A Nanobody Against a Sel1 Repeat Protein

An aspartate sits on a helix of our target, a Sel1 repeat protein from Aurantimonadaceae, offering its charged side chain beside a stretch of valine, alanine and methionine. Facing it is a nanobody of 124 residues. Nothing here is measured in a lab: every structure and every outcome is a computer prediction.

The target sequence: MARFELLDGDFGTALGLAAPIGETLFAMGLRYASGRDGETDLVSAHMYFNLADQMGAEEASVHRQDVAAMMTKTEIGRALRLAREWLARN

The starting nanobody: QVQLVESGGGLVQTGDSLRLSCAASGRSLSEYYMGWFRQAPGKERELVAAITRILGLTYYADFAKGRFTISRDNAKNMLYLRMSSLKPEDTAVYYCAASGGGPAARGVEDYDYWGQGTQVTVSS

Computed backbone of the complex, before any changes:
């Protein structure tokens, strides 16, 4: 797993200082799936559940599957690319 | 295996509202992605709405958006479809369906368990 630095726009030190990175990423996935900050963004939700799953968040896989059920194959492909890009930066 | 029984269909007028119910037995609905489908005579069965297992995210076919609402009550083991502003084009047999797996719960082929259907007829 890639070494992680402080997360600027997504969170990290500012958002989840005391929590494992997997739980912090999972919380971001929930936030995007619910649309709390405006419109629901399933591409971002899928990306964050994917990353959370890779970081050991226990329920992330089933949440990822849940959002994927509402996404097109193109949207899923974009979410997978964004997850790879996130890991390359962090 | 889960058994599904629809109810609430009938003859209604254009502009009316109707709520369909789907009672599940044998297994908990919380284990499934759930959907409502419809089939008019001579046409293919088509997805009306679906709801996901964990987050309750919903999907609606274009003809249903803004008029129909899917919901579930896992404690009662019930799935619902509230239909409003009904049109003659909505005349069909409506089916409750459950999918035990797969990430794309949108097509007929993605659903494993089916009810026998309830007739909805919308007159002019």

Numbering runs sequentially along each chain, without an antibody scheme. The aspartate is the target's Asp66, and the binder's CDR2 loop forms hydrogen bonds to it through the side chain of Thr52 and the backbones of Arg53, Ile54 and Leu55. CDR3 lies along the target's Ala69, Met70 and Met71. Each round mutates the best design so far, which we call the template, and is compared with it.

What happens with Y59F+P103R? The binder's Tyr59 only grazes the target's Met70, while Pro103 in CDR3 shares a backbone hydrogen bond with the target's Ala69. The pair ranks level with the template, which stays. Phe59 remains peripheral and Arg103 finds no lasting partner, so the tyrosine hydroxyl and that backbone bond both seem dispensable.

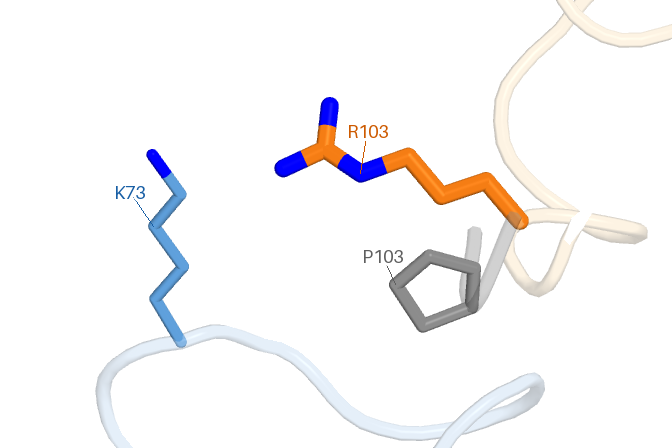
P103R near the target's Lys73, with the old binder superimposed; close-ups show old side chains in gray, new ones in orange and target residues in blue. In every panel, a dashed line is a polar contact in that particular model; a bond that most other predictions lack is treated as absent in the text.

How about R53L+L55I? Both binder residues hold Asp66 through their backbones, and Leu55 also leans on the target's His63. The calculation disfavors the pair. The bonds to Asp66 survive, and Ile55 adds contact with the target's Phe49. Isoleucine's branch near the backbone may strain the loop, or the lost arginine charge may matter beside the aspartate; we cannot separate the two.

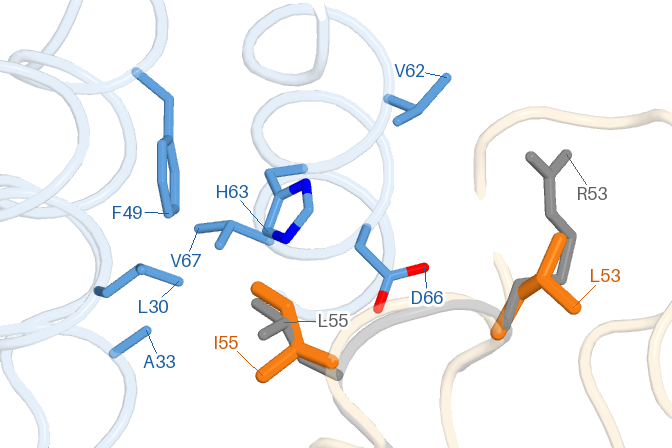
R53L+L55I beside the target's Phe49, His63 and Asp66.

Suppose we make L55I+L57D? Leu55 rests on the target's His63, and the binder's Leu57 covers the target's Val67 and Met70. This variant ranks far lower. It has no reliably modelled placement, so there are no new contacts to read. Plausibly, aspartate pays dearly for shedding water against a greasy patch near another acid, though Ile55 may share the blame.

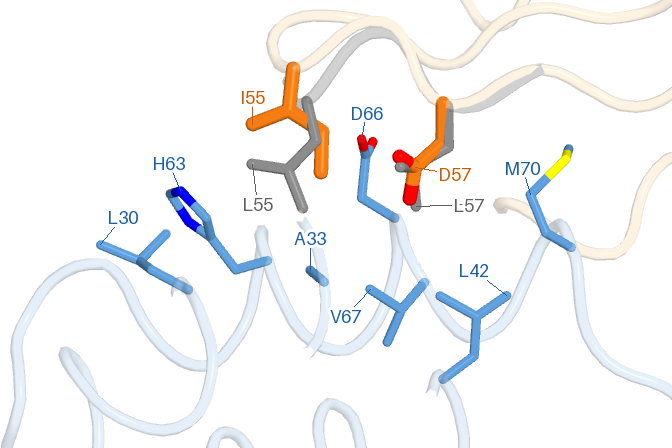
L55I+L57D superimposed on the template's pose, near the target's His63, Asp66, Val67 and Met70.

What does G56L do? The binder's Gly56 lies between those leucines and just brushes Asp66. Predicted binding is essentially unchanged, and the mutation is not kept. Leu56 is equally marginal, although the binder's Pro103 now meets the target's Ala68. The added side chain probably points away from the interface.

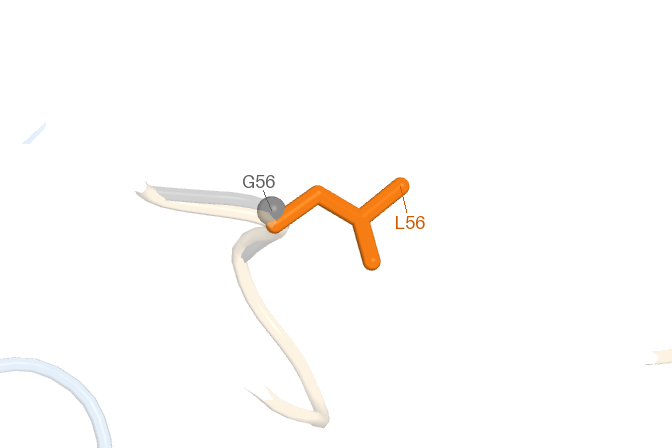
G56L, with no target residue close enough to draw.

Where does I54N+Y59M take us? The binder's Ile54 lies against His63 and Asp66, and Tyr59 skims Met70. The pair underperforms in silico. Asn54 adds a hydrogen bond to Asp66 and Met59 settles against Met70, but the His63 contact at position 54 disappears, as does Arg53's backbone bond to Asp66. The new polar contact may not repay those losses.

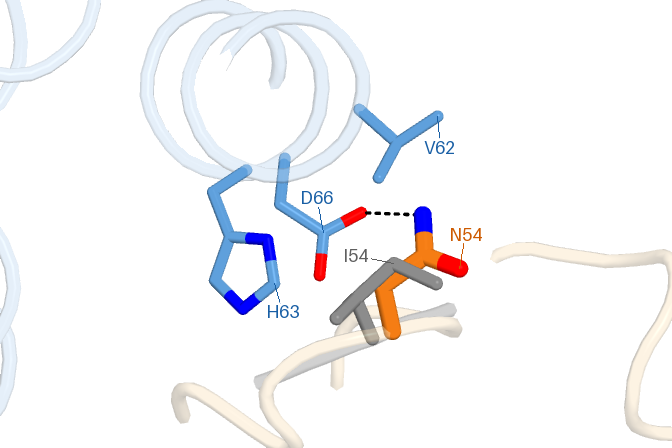
I54N beside the target's Val62, His63 and Asp66.

And I54N alone, replacing that same isoleucine against His63 and Asp66? It is predicted to weaken binding sharply. Asn54 again bonds to Asp66 and leaves His63, now touching the target's Val62. Arg53 again loses its bond, and Leu57 slips off Val67. Isoleucine's nonpolar bulk seems to help seat the loop, and Met59 may have cushioned its loss in the previous round.

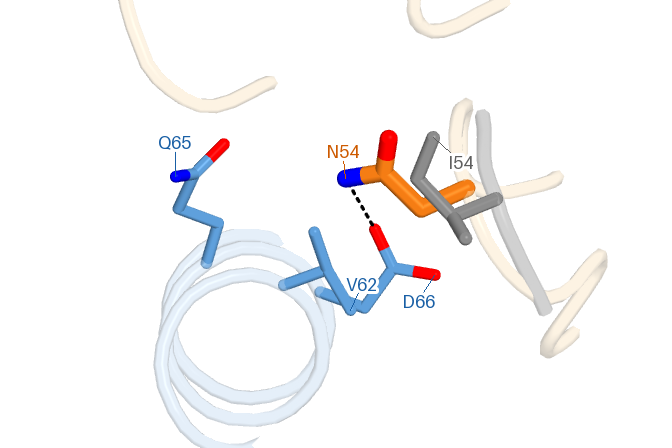
I54N near the target's Val62, Gln65 and Asp66, with the old binder superimposed.

What should we expect of L57M+R106P? Leu57 covers Val67 and Met70, while the binder's Arg106 lies on Met71 and donates hydrogen bonds to the backbone of Met70 and Met71. The variant ranks lower. Met57 keeps the leucine's partners and reaches the target's Leu42, but Pro106 makes no stable contact. Proline cannot donate a hydrogen bond, which makes it the likelier culprit, though neither mutation is tested alone.

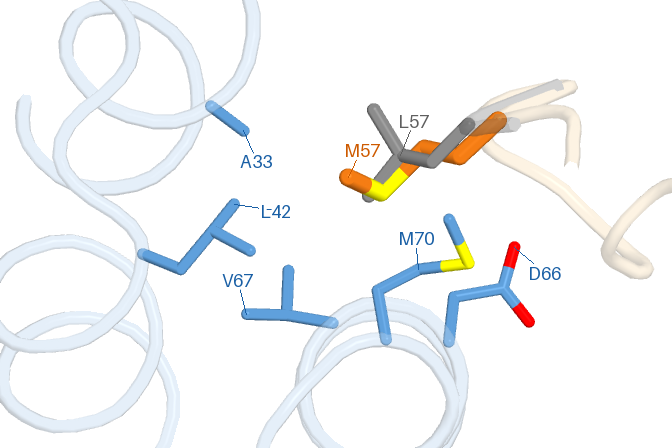
L57M among the target's Leu42, Val67 and Met70.

Does a single methyl group matter, as in T52S? The binder's Thr52 bonds to Asp66 and presses against both Asp66 and Met70. The calculation favors the mutation, and it enters the template. Ser52 keeps the hydrogen bond and the Met70 contact without pressing on Asp66, while the binder's Ala105 gains a backbone bond to Ala69. Removing the methyl probably relieves crowding while preserving the useful hydroxyl.

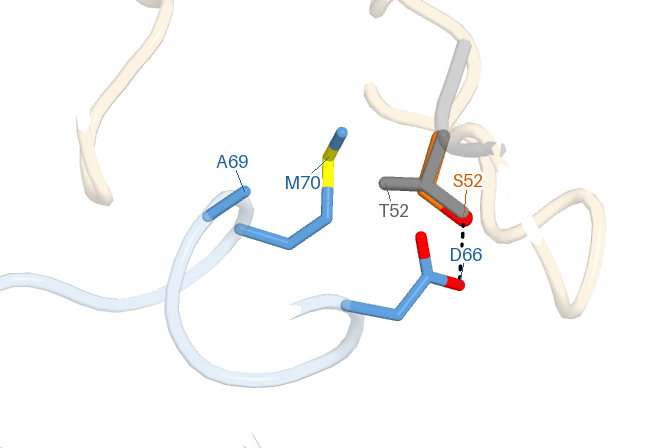
T52S beside the target's Asp66, Ala69 and Met70.

What follows from Y33H+A105V? In this template, Tyr33 of the binder's CDR1 rests on Asp66 and Ala69, and Ala105 has its backbone bond to Ala69. The pair is predicted to strengthen binding, and both mutations carry forward. His33 keeps the tyrosine's partners. Val105 gives up the backbone bond but nestles against Ala69 and Met70, while Leu57 loses a contact with the target's Ala33. Valine's extra nonpolar surface is an appealing explanation, but histidine may contribute too.

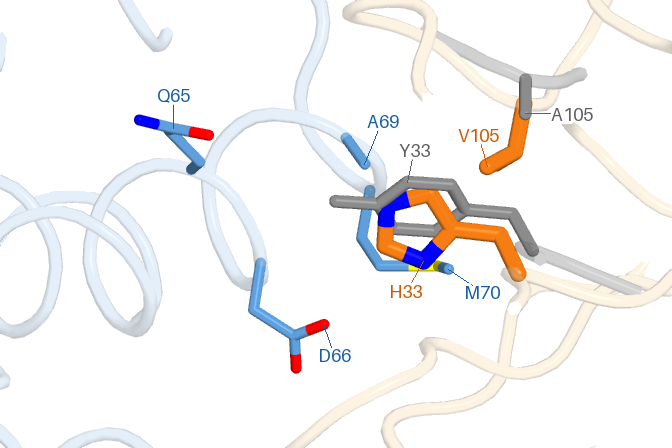
Y33H+A105V beside the target's Asp66, Ala69 and Met70.

How does P103G+D110N fare? The binder's Pro103 now only skims Ala68 and Ala69, and its Asp110 has no persistent contact. The pair outperforms the template in silico and replaces it. Neither new residue grips the target, yet Val105 gains a backbone bond to Ala69 and Leu57 returns to the target's Ala33. The effect looks indirect: glycine may let CDR3 settle, or removing a negative charge may help.

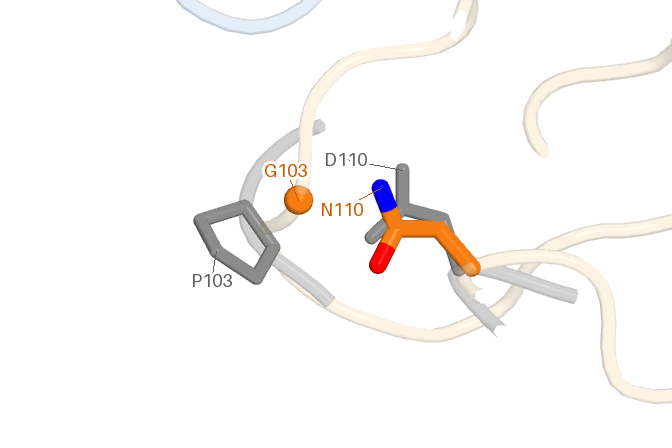
P103G+D110N, with no target residue close enough to draw.

What about L55F+Y59E? Leu55 now touches the target's Phe49 as well as His63, and Tyr59 remains at the fringe of Met70. The calculation strongly disfavors this pair. Phe55 spreads onto the target's Leu30, Ala33, Asp66 and Val67 as well, while Leu57 loses Ala33 and Glu59 stays peripheral. The ring may crowd its neighbor, or the glutamate's charge may be unwelcome. Either way, a broader contact surface is no guarantee of a higher rank.

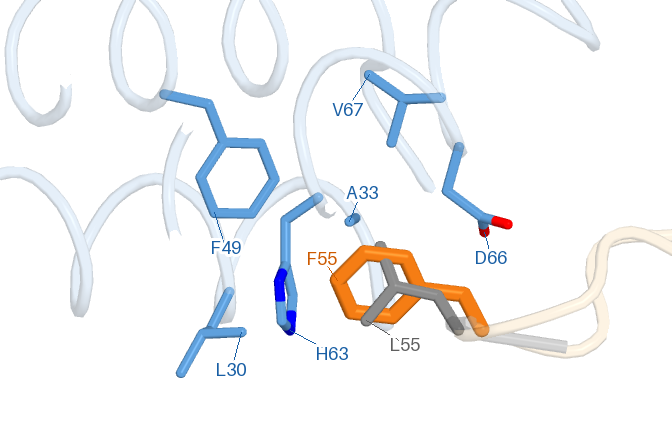
L55F among the target's Leu30, Ala33, Phe49, His63, Asp66 and Val67.

What if L55T alone replaces the leucine lying on Phe49 and His63? This is predicted to impair binding. Thr55 keeps His63 and adds a hydrogen bond to Asp66, and Leu57 picks up the target's Leu42, but position 55 no longer reaches Phe49. As at position 54, an extra bond to the aspartate seems a poor trade for a well-fitted nonpolar side chain.

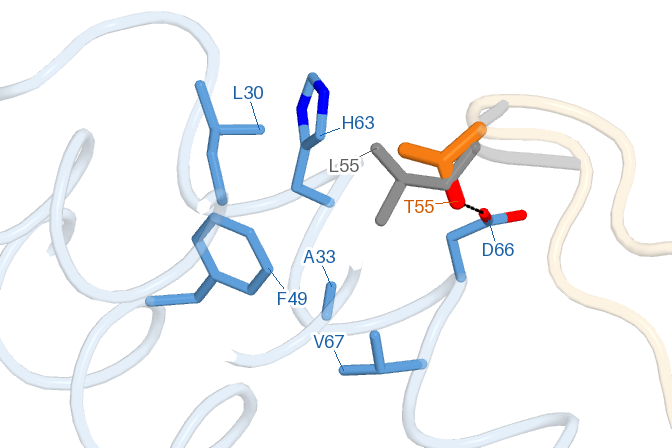
L55T near the target's Phe49, His63 and Asp66.

How would S52L+Y59F compare? Ser52 bonds to Asp66 and touches Met70, which Tyr59 only grazes. The variant falls far below the template in rank. Leu52 presses on Asp66 with no hydroxyl to offer, and contacts vanish around it: the binder's Leu55 leaves Phe49, Leu57 leaves Val67 and Val105 leaves Met70. Since Y59F appeared harmless in the first round, the likelier cause is leucine wedging the surfaces apart.

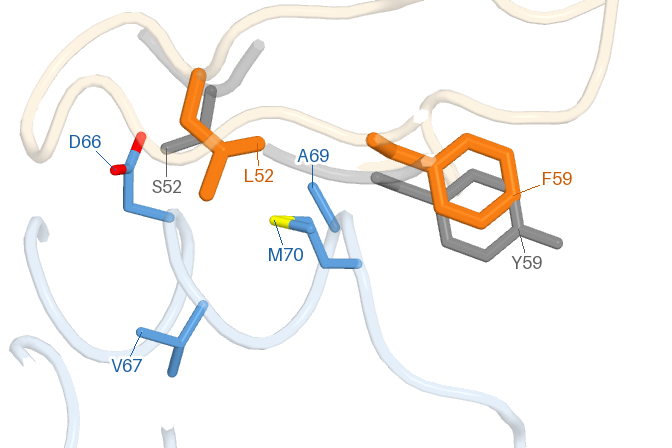
S52L+Y59F near the target's Asp66, Val67, Ala69 and Met70.

What comes of S52H+L55I? Here the binder exchanges the serine bonded to Asp66 and the leucine against Phe49 and His63. Predicted binding weakens greatly, and no trustworthy arrangement of the complex emerges. Histidine can form hydrogen bonds, but its ring is probably too large for this spot. Ile55 clouds that reading, since every variant containing it has ranked lower.

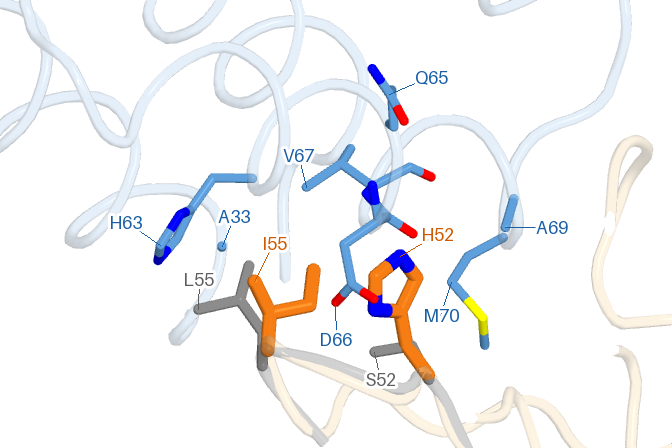
S52H+L55I superimposed on the template's pose, near the target's His63, Asp66 and Met70.

What is the effect of G103S, where the binder's glycine just brushes Ala69? The calculation shows no real preference, so glycine stays. Ser103 has the same faint contact. Whatever helped in P103G+D110N, it apparently does not depend on the flexibility unique to glycine.

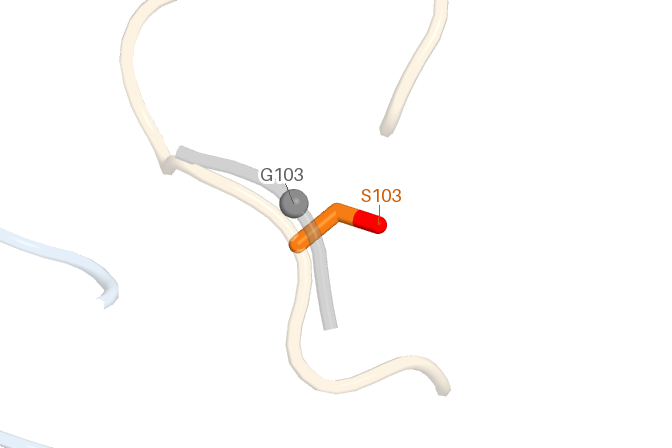
G103S, with no target residue close enough to draw.

Where does H33S+A104N land? The binder's His33 lies on Asp66 and Ala69, while Ala104 is only lightly in touch with Ala69 and Met71. It performs about as well as the template in silico and is not adopted. Ser33 retains only a faint touch on Asp66, and Asn104 bonds to the backbone of Met71. A loss and a gain may cancel, or both may be minor.

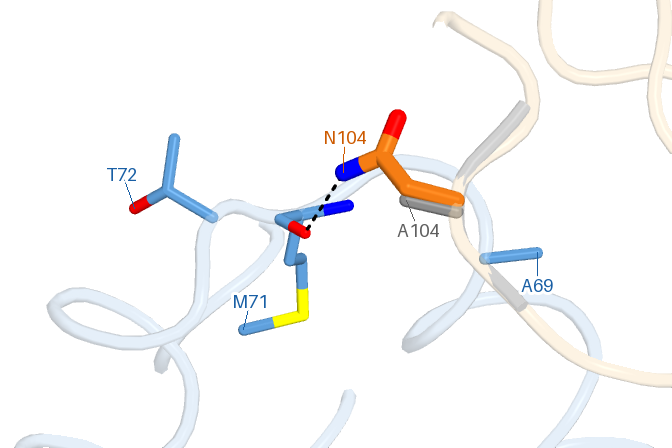
A104N beside the target's Ala69, Met71 and Thr72.

What happens under L55S+G103F? Leu55 sits against Phe49 and His63, and Gly103 at the edge of Ala69. The pair is predicted to impair binding severely. Ser55 keeps only the backbone bond to Asp66, while Phe103 hardly meets the target. Stripping away the leucine's contacts is the likelier cause, in line with L55T, although the bulky ring could also disturb CDR3.

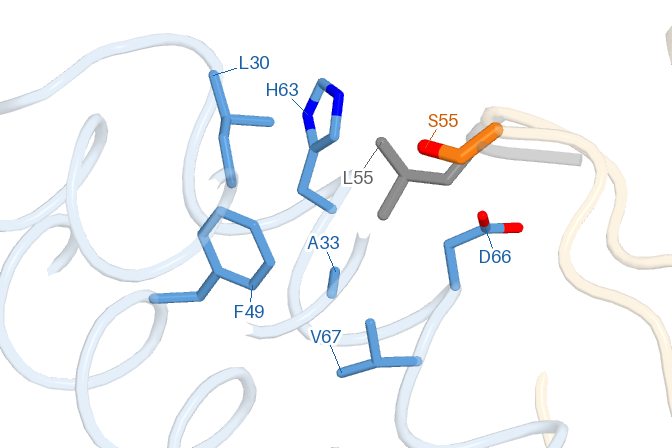
L55S near the target's Phe49, His63 and Asp66.

And how about S52K+G103A? Ser52 engages Asp66 and Met70, while Gly103 skims Ala69. This pair underperforms by a wide margin in silico, with no dependable docking to inspect. Lysine might look like a natural partner for aspartate, but it is probably too long for a place where even threonine seems crowded. Alanine is the less likely cause, since the similarly small serine was tolerated at 103.

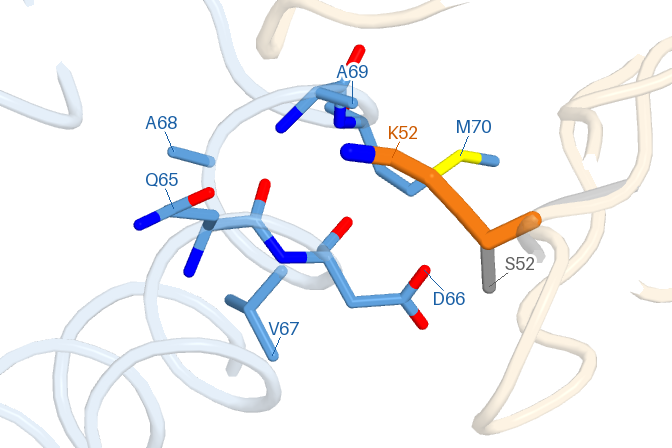
S52K+G103A is represented by S52K, superimposed on the template's pose near the target's Asp66, Ala69 and Met70.

The best design overall carries Y33H+T52S+P103G+A105V+D110N. It ranks far higher than the starting nanobody, and its interface is predicted with confidence.

Its sequence: QVQLVESGGGLVQTGDSLRLSCAASGRSLSEYHMGWFRQAPGKERELVAAISRILGLTYYADFAKGRFTISRDNAKNMLYLRMSSLKPEDTAVYYCAASGGGGAVRGVENYDYWGQGTQVTVSS

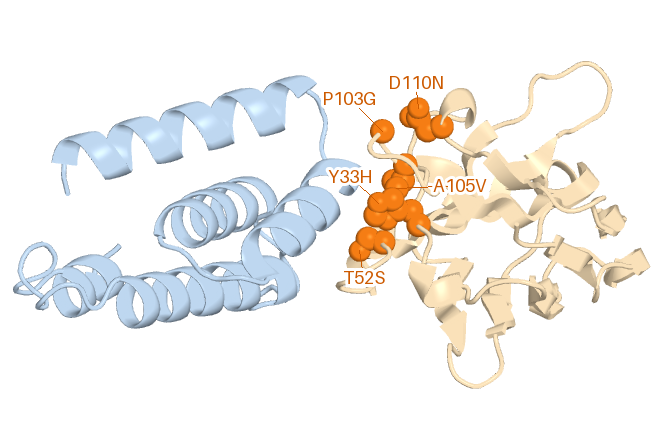
The whole final complex, with the target in pale blue, the binder in pale orange and side chains that differ from the start as orange spheres.

So what does this target want from a binder? The predictions favor a CDR2 that cradles Asp66 with the backbone of positions 53 to 55 and a small hydroxyl side chain, serine, at 52. Around that polar center they favor fitted nonpolar residues: Ile54 against His63, Leu55 against Phe49 and His63, and Leu57 over the target's Ala33, Val67 and Met70. In CDR3, the favored design sets Val105 against Ala69 and Met70 and keeps Arg106 as a donor to the Met70 backbone. The binder's His33 rests on Asp66 and Ala69, though it seems less essential, and positions 56 and 103 appear to allow some freedom.

The predictions argue against bulk at 52 and against trading the nonpolar side chains at 54 or 55 for polar ones, even when that adds a hydrogen bond. With less certainty, because these mutations came in pairs, they also discourage isoleucine or phenylalanine at 55, an acid at 57 and proline at 106.